The target is a bacterial bifunctional deaminase-reductase C-terminal domain-containing protein from Bacteroidales.

Target sequence: MAKIQLMAFLSLDGCLLERQFLSALQDSRDKYGITRIRKKAVRLLEEPVSFVSLSRWKEEGDGIALVEACPDTLPLVDSLLRFWMVDEMVIYLIPRLQGGIRLFGDALAPSVWKLIGNRHFDTGVCRLDYLHTGY

Starting minibinder sequence: SRVERIIEEIVPLVKQLQDKDKEKGLVLIKKFMKLVKGYNKKEDKYGPDDKEVNEYYYKEAQKLKKEVQELLAQ

Predicted structure:
């Protein structure tokens, strides 16, 4: 069984973090663990993939497919969430109210998540790790 | 395959249904996911060119597509 993991960088109001603020997360020592998450992935989901193919891979494959939420991947992320295809989330909350593009829209499928990890950083960033547990 | 193509055609339709009527959309999303998993399991067991499996799932996908389209027309 393979898993799909969503990684997202969000303002406190749930909006995709704008590029000008993403630079604050750049760190040669990987203090936020972002590079480690990317390196653990055996597959990066960057472009549209057929649902049949992806569903087959989840059943027959192993490891983690990573999708990083950004404007370019939003249609894919929306589909994965609507169809309950996302198994894990890593959410980085940035201590800003920003506005803009919301990651989680009103039409997504309801689902229940268990907090399985959290960290806070001296920059005010909070990392939340969630596991999908229900509908 | 034609089965995979019609399954992929259902994706945007069931999303539209969910936008219009969340409860009905969720019911049809569950039916859709069951169809996809069933097809993938049979395709894995019998191969991608099994005529009986392909005919069965093509018909089932057509029925689901029509059901979604009818609900969207309401």
């Amino acid at each position: 069984m393979a898993k799909i993991q969503l990684m997202a960088f969000l303002s406190l109001d749930g909006c995709l973090l704008e590029r000008q603020f993403l630079s604050a997360l750049q760190d040669s020592r990987d203090k936020y663990g972002i590079t480690r998450i990317r390196k653990k992935a055996v597959r990066l989901l960057e472009e549209p993939v057929s649902f049949v193919s992806l569903s087959r891979w989840k059943e027959e494959g192993d490891g983690i497919a990573l999708v990083e939420a950004c404007p370019d991947t939003l249609p894919l992320v929306d589909s994965l969430l609507r169809f309950w295809m996302v198994d894990e989330m890593v959410i980085y909350l940035i201590p800003r109210l920003q506005g803009g593009i919301r990651l989680f829209g009103d039409a997504l499928a309801p689902s229940v998540w268990k907090l399985i990890g959290n960290r806070h950083f001296d920059t005010g960033v909070c990392r939340l790790d969630y596991l999908h547990t229900g509908y | 395959s034609r089965v995979e193509r019609i399954i992929e055609e259902i994706v945007p339709l069931v999303k539209q249904l969910q936008d219009k009527d969340k409860e009905k959309g969720l019911v049809l999303i569950k039916k859709f996911m069951k169809l996809v998993k069933g097809y993938n399991k049979k395709e894995d067991k019998y191969g991608p060119d099994d005529k009986e499996v392909n005919e069965y799932y093509y018909k089932e996908a057509q029925k689901l597509k029509k059901e979604v389209q009818e609900l969207l027309a309401q």

All structures and binding effects here are computed by a model, not measured.

## Trial 1: E4K, D19K, Y39L, E43D

Q: What do E4K, D19K, Y39L and E43D do to the starting binder?

A: They are predicted to weaken binding, so the start remains the baseline. The binder's Glu4 and Asp19 form salt bridges with the target's Arg56 and Arg82, respectively. Lysines forfeit both, and Lys19 puts positive charge beside Arg82. Asp43 keeps its bridge to Arg56 and position 39 stays peripheral, making the charge reversals the likeliest cause.

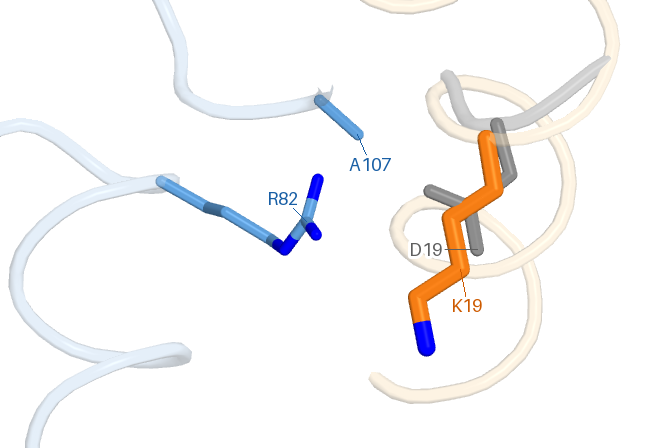
D19K near target Arg82 and Ala107, with the old side chain gray, the new one orange and target residues blue. Here and below, any dashes link polar atoms that lie close in one sampled model; the text goes by what most predictions agree on, which may be fewer bonds.

## Trial 2: I7V, L26G

Q: What happens when I7V and L26G shrink two hydrophobic residues?

A: Predicted affinity decreases sharply, and the model cannot place the binder reliably. In the baseline, Ile7 rests against target Val52, and Leu26 covers target Trp84, Ala109 and Pro110. Glycine removes that cover and may also loosen the binder's second helix.

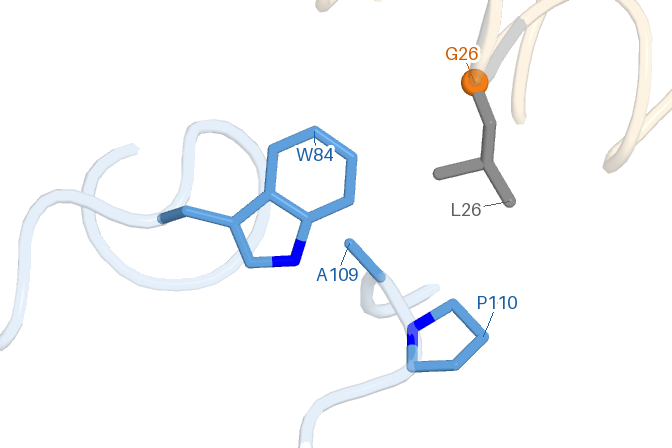
L26G, overlaid on the baseline pose, beside target Trp84, Ala109 and Pro110.

## Trial 3: K41R, D44R

Q: How does the binder fare with K41R and D44R?

A: The pair is predicted to improve binding and joins the baseline. Asp44 sits close to the target's like-charged Glu60, whereas Arg44 lies against it with a complementary charge. Arg41 adds only a glancing contact with target Glu59, so relief of repulsion is a plausible explanation.

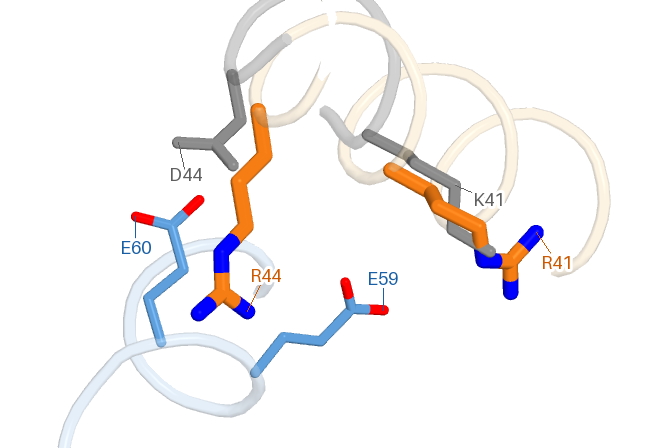
D44R and K41R with target Glu59 and Glu60.

## Trial 4: L26P, F32Y

Q: What is the effect of L26P with F32Y?

A: The predicted effect is negative. Tyr32 preserves the contacts with target Phe51 and Phe83, but Pro26 only grazes target Trp84 and Ala109 and loses Pro110. Proline also lacks the backbone NH that helices use for hydrogen bonding, making it the stronger suspect.

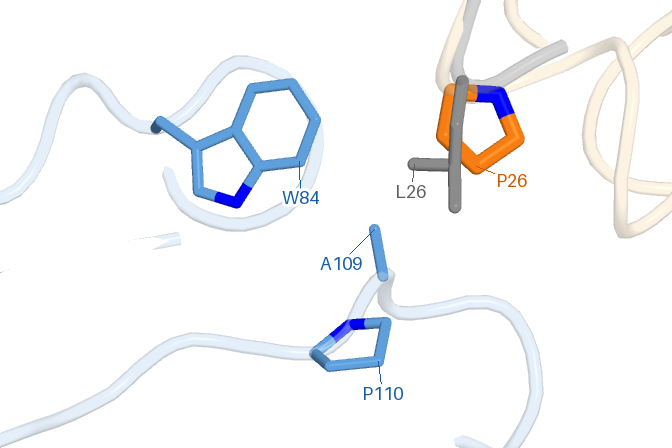
L26P near target Trp84, Ala109 and Pro110.

## Trial 5: Q18W

Q: What does Q18W do on its own?

A: It is predicted to impair binding severely. Gln18 hydrogen-bonds to target Arg82 and the backbone of Ala107. Tryptophan trades those bonds for packing against the target's Arg82, Leu108 and Ala109, which suggests that bulk is a poor replacement for polar contacts here.

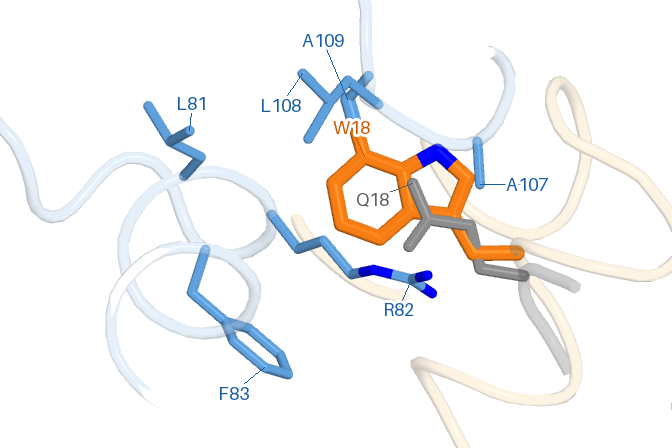
Q18W among target Arg82, Ala107, Leu108 and Ala109.

## Trial 6: V14L, Q18Y, K30F, E43D

Q: How do V14L, Q18Y, K30F and E43D perform together?

A: Predicted affinity decreases. Leu14 still meets target Phe83, and Tyr18 hydrogen-bonds to the target backbone from Ala107 to Ala109, but gives up Arg82. Phe30 largely loses target Trp84, and Asp43 drops the salt bridge to target Arg56. Any of these losses could contribute.

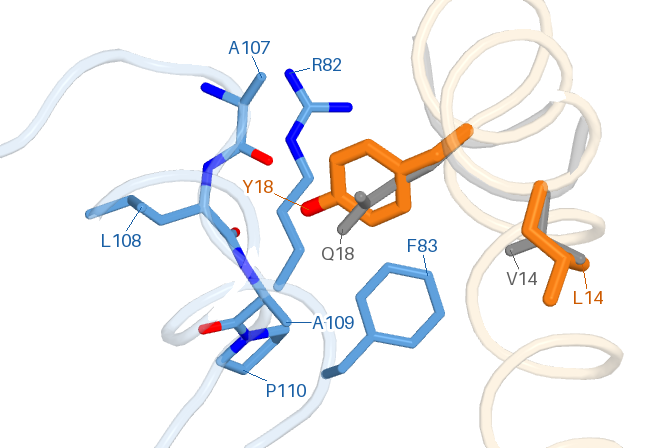
Q18Y and V14L with target Arg82, Phe83 and Ala107 through Pro110.

## Trial 7: I29L

Q: What comes of swapping isomers with I29L?

A: Predicted affinity increases greatly, and Leu29 enters the baseline. Both side chains contact target Phe83 and Trp84, so the partners alone do not explain the gain. Leucine branches farther from the backbone and may fit these rings, or its own helix, better. Nearby, the binder's Gln18 shifts a hydrogen bond from the backbone of target Ala107 to that of Arg82.

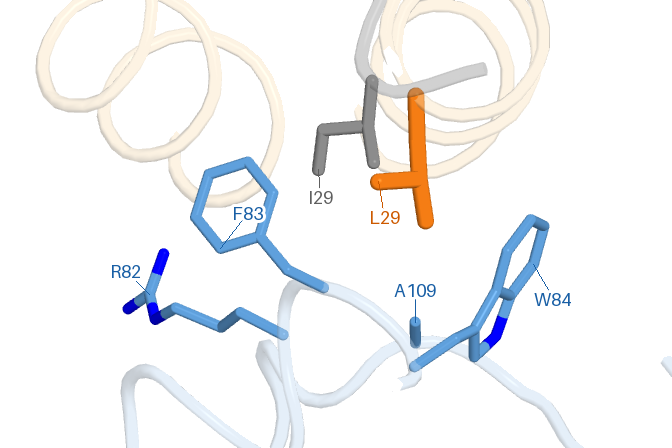
I29L beside target Arg82, Phe83, Trp84 and Ala109.

## Trial 8: V14Y

Q: What does adding a ring with V14Y do?

A: The substitution is predicted to weaken binding. Tyrosine touches target Phe83 as valine does, but the binder's Gln18 loses its bond to the backbone of target Arg82. The larger side chain may disturb its neighbor.

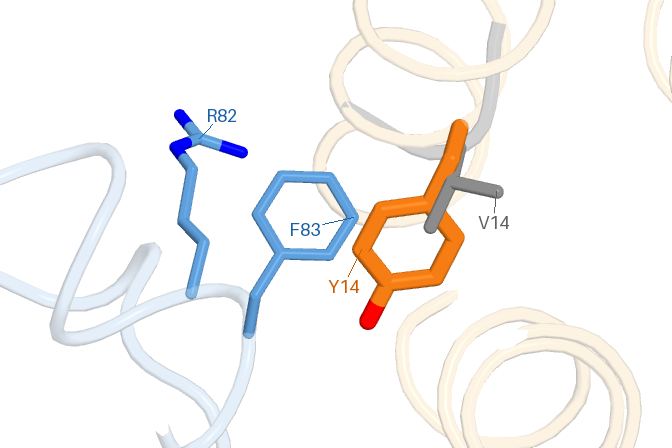
V14Y next to target Arg82 and Phe83.

## Trial 9: E8L, F32W, M33V, E43W

Q: Where do E8L, F32W, M33V and E43W take the design?

A: The predicted effect is strongly negative, with no dependable binding pose. The substitutions remove Glu8, which hydrogen-bonds to the backbone of target Phe51 and Val52, and Glu43, which pairs with target Arg56. They also reshape the surface facing target Phe51 and Phe83, so no single cause stands out.

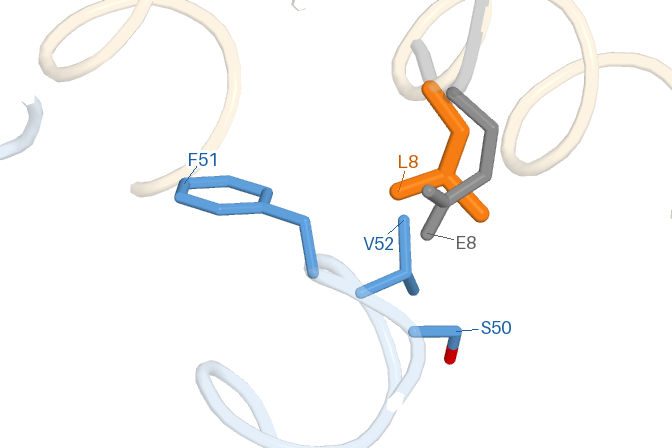
E8L, overlaid on the baseline pose, near target Ser50, Phe51 and Val52.

## Trial 10: E8V, Q18E, D19Q, V36Y

Q: What about E8V, Q18E, D19Q and V36Y?

A: This set is predicted to impair binding greatly, and the binder's placement becomes uncertain. Valine cannot reproduce the side-chain hydrogen bonds of Glu8, while Gln18 and Asp19, partners of target Arg82, both change. Tyr36 might also crowd target Phe51, which Val36 touches.

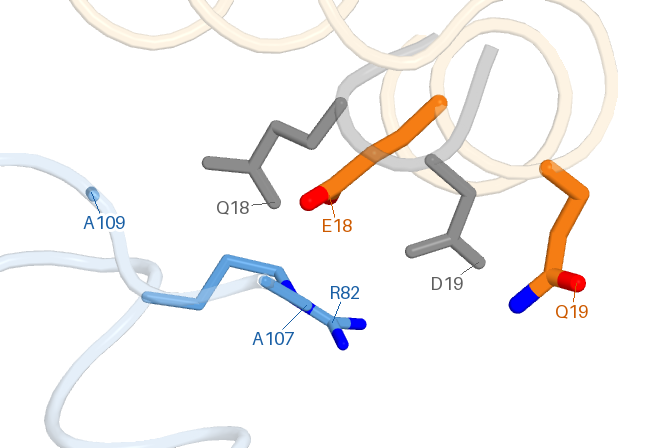
Q18E and D19Q with target Arg82, Ala107 and Ala109.

## Trial 11: E4D, K15I, E52K, E60Q

Q: How does the binder respond to E4D, K15I, E52K and E60Q?

A: They are predicted to strengthen binding, and all four carry forward. Asp4 retains the salt bridge to target Arg56. Ile15 loses lysine's hydrogen bond to target Ser79 but stays against Arg82 and Phe83, where a hydrophobic side chain may fit well. The binder's positions 52 and 60, in its third helix, make no lasting target contact.

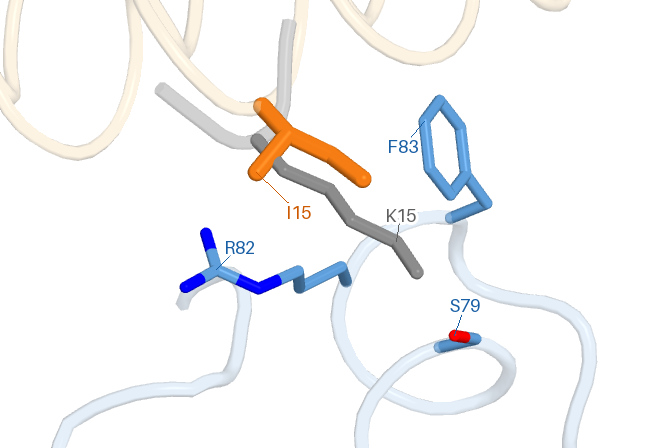
K15I beside target Ser79, Arg82 and Phe83.

## Trial 12: F32I, R44K

Q: What follows from F32I and R44K?

A: Predicted affinity decreases steeply. Ile32 keeps target Phe83 but no longer reaches Phe51. Lys44 loses arginine's hydrogen bond to the backbone of target Glu59 and only brushes Glu60. Preserving hydrophobicity and charge is apparently not enough when shape and reach change.

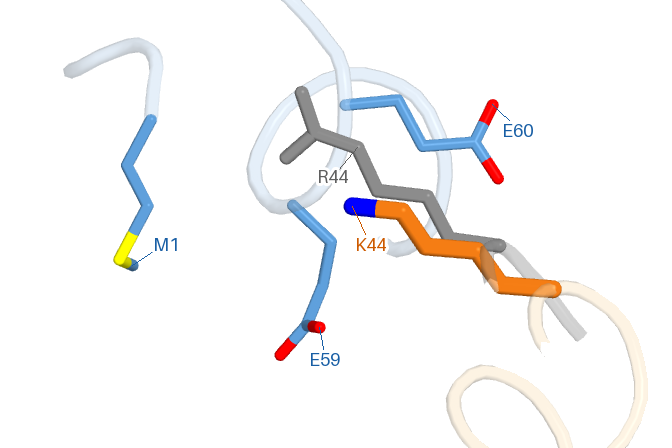
R44K near target Met1, Glu59 and Glu60.

## Trial 13: V11K, Y39F

Q: What happens with V11K and Y39F?

A: Predicted affinity is essentially unchanged, and the baseline stays. Like valine, Lys11 lies against target Phe51 and Phe83, probably through its hydrocarbon stem, and it adds a hydrogen bond to target Ser79. Either ring at position 39 merely skims target Arg56.

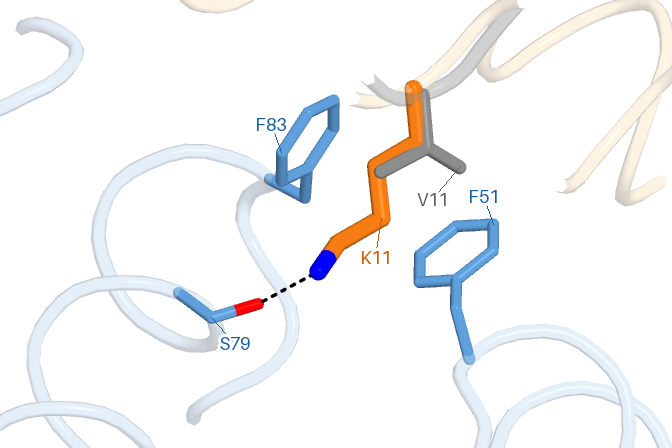
V11K with target Phe51, Ser79 and Phe83.

## Trial 14: D4L, E8Y, D19Q, R41A

Q: How do D4L, E8Y, D19Q and R41A compare with the baseline?

A: They are predicted to weaken binding substantially. Leu4, Gln19 and Ala41 give up salt bridges to target Arg56, Arg82 and Glu59, respectively. Tyr8 still bonds to target Ser50 but loses the Val52 backbone. These polar losses probably add up, despite a new bridge from binder Arg44 to target Glu60.

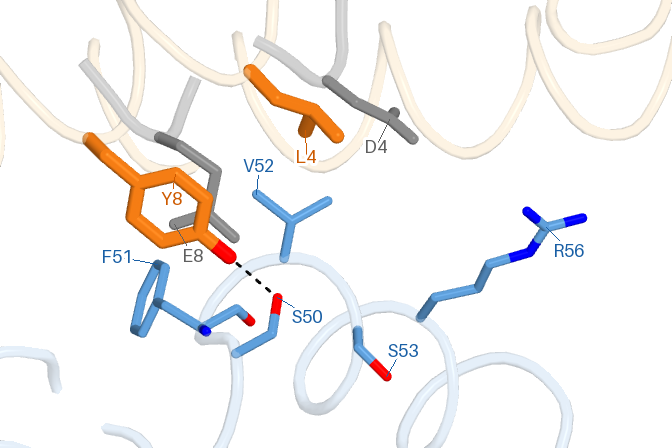
E8Y and D4L near target Ser50 through Ser53 and Arg56.

## Trial 15: N40E

Q: What does introducing a charge with N40E do?

A: The predicted effect is neutral, so Asn40 stays. Both residues hydrogen-bond to target Ser55, and glutamate exchanges a bond to the Ser55 backbone for one to that of Arg56. Its extra packing may be offset by repulsion from target Glu59.

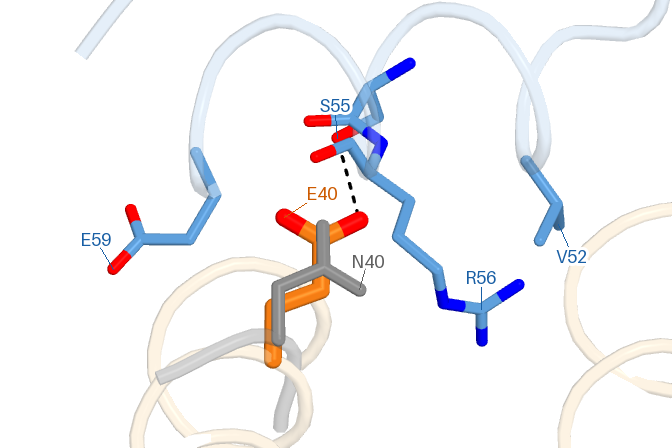
N40E among target Val52, Ser55, Arg56 and Glu59.

## Trial 16: E8L, Q18E

Q: What results from pairing E8L with Q18E?

A: Predicted affinity decreases by a wide margin. Leu8 still touches target Val52 but cannot hydrogen-bond to its backbone or to Ser50. Glu18 makes a salt bridge with target Arg82 in place of glutamine's side-chain and backbone bonds. Either substitution could be responsible.

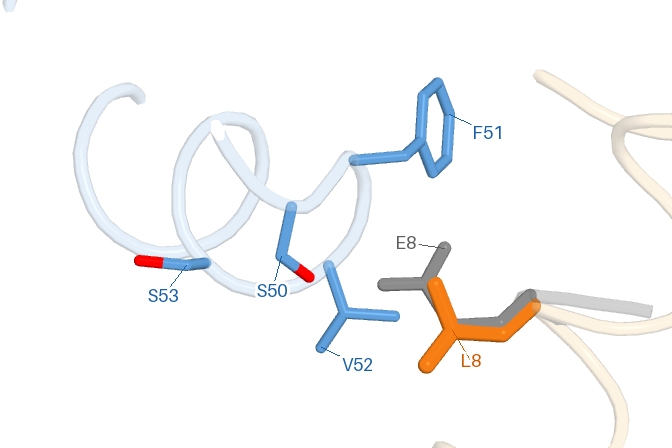
E8L beside target Ser50, Phe51, Val52 and Ser53.

## Trial 17: I15Y, D19Q

Q: How do I15Y and D19Q affect the design?

A: The pair is predicted to impair binding. Tyr15 gains hydrogen bonds to target Asp78 and Arg82, but the binder's Gln19 loses the salt bridge to Arg82, and Gln18 loses its bond to that side chain. The new bonds seem not to compensate.

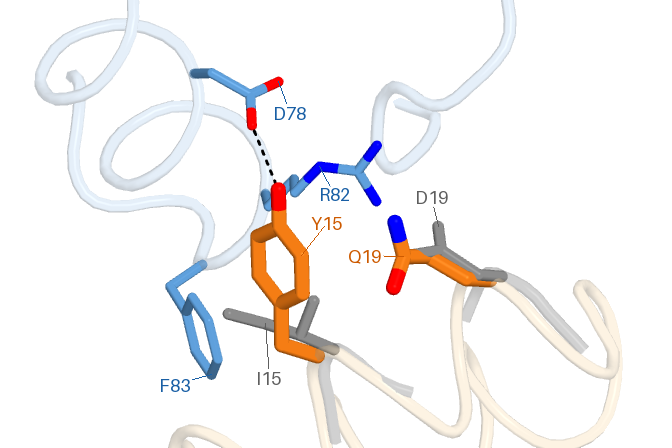
I15Y and D19Q with target Asp78, Arg82 and Phe83.

## What the predictions favor

The best design comes from trial 11 and is predicted to bind far better than the start. It carries E4D, K15I, I29L, K41R, D44R, E52K and E60Q.

Final sequence: SRVDRIIEEIVPLVIQLQDKDKEKGLVLLKKFMKLVKGYNRKERKYGPDDKKVNEYYYKQAQKLKKEVQELLAQ

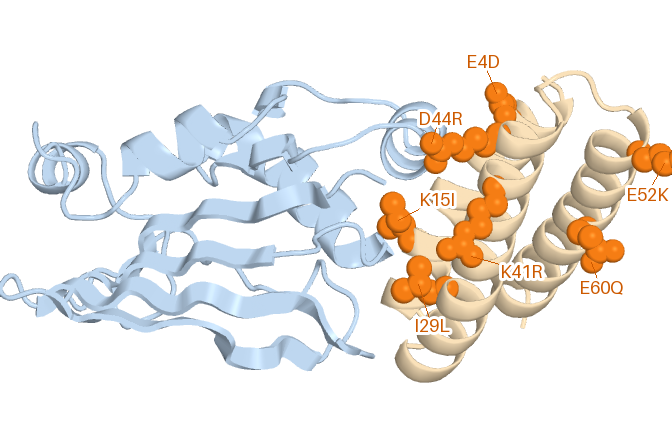
The final complex, with the target pale blue, the binder pale orange and side chains that differ from the start as orange spheres.

The predictions favor a closely fitted hydrophobic face over the target's Phe51, Val52, Phe83 and Trp84. The binder supplies Ile7, Val11, Val14, Ile15, Leu26, Leu29, Phe32, Met33 and Val36. Leu29 has the clearest support, as the only gain tested alone, while position 11 appears to tolerate lysine.

Around that face, they favor matched polar partners: acids at binder positions 4 and 43 for target Arg56, Gln18 and Asp19 for target Arg82, Glu8 for target Ser50 and the Val52 backbone, and arginines at 41 and 44 for target Glu59 and Glu60.

They argue against large aromatics at binder positions 14 and 18. With less certainty, because these substitutions come in groups, they also disfavor glycine or proline at 26, losing the acids at 4, 8 or 19, and trimming Phe32 and Arg44.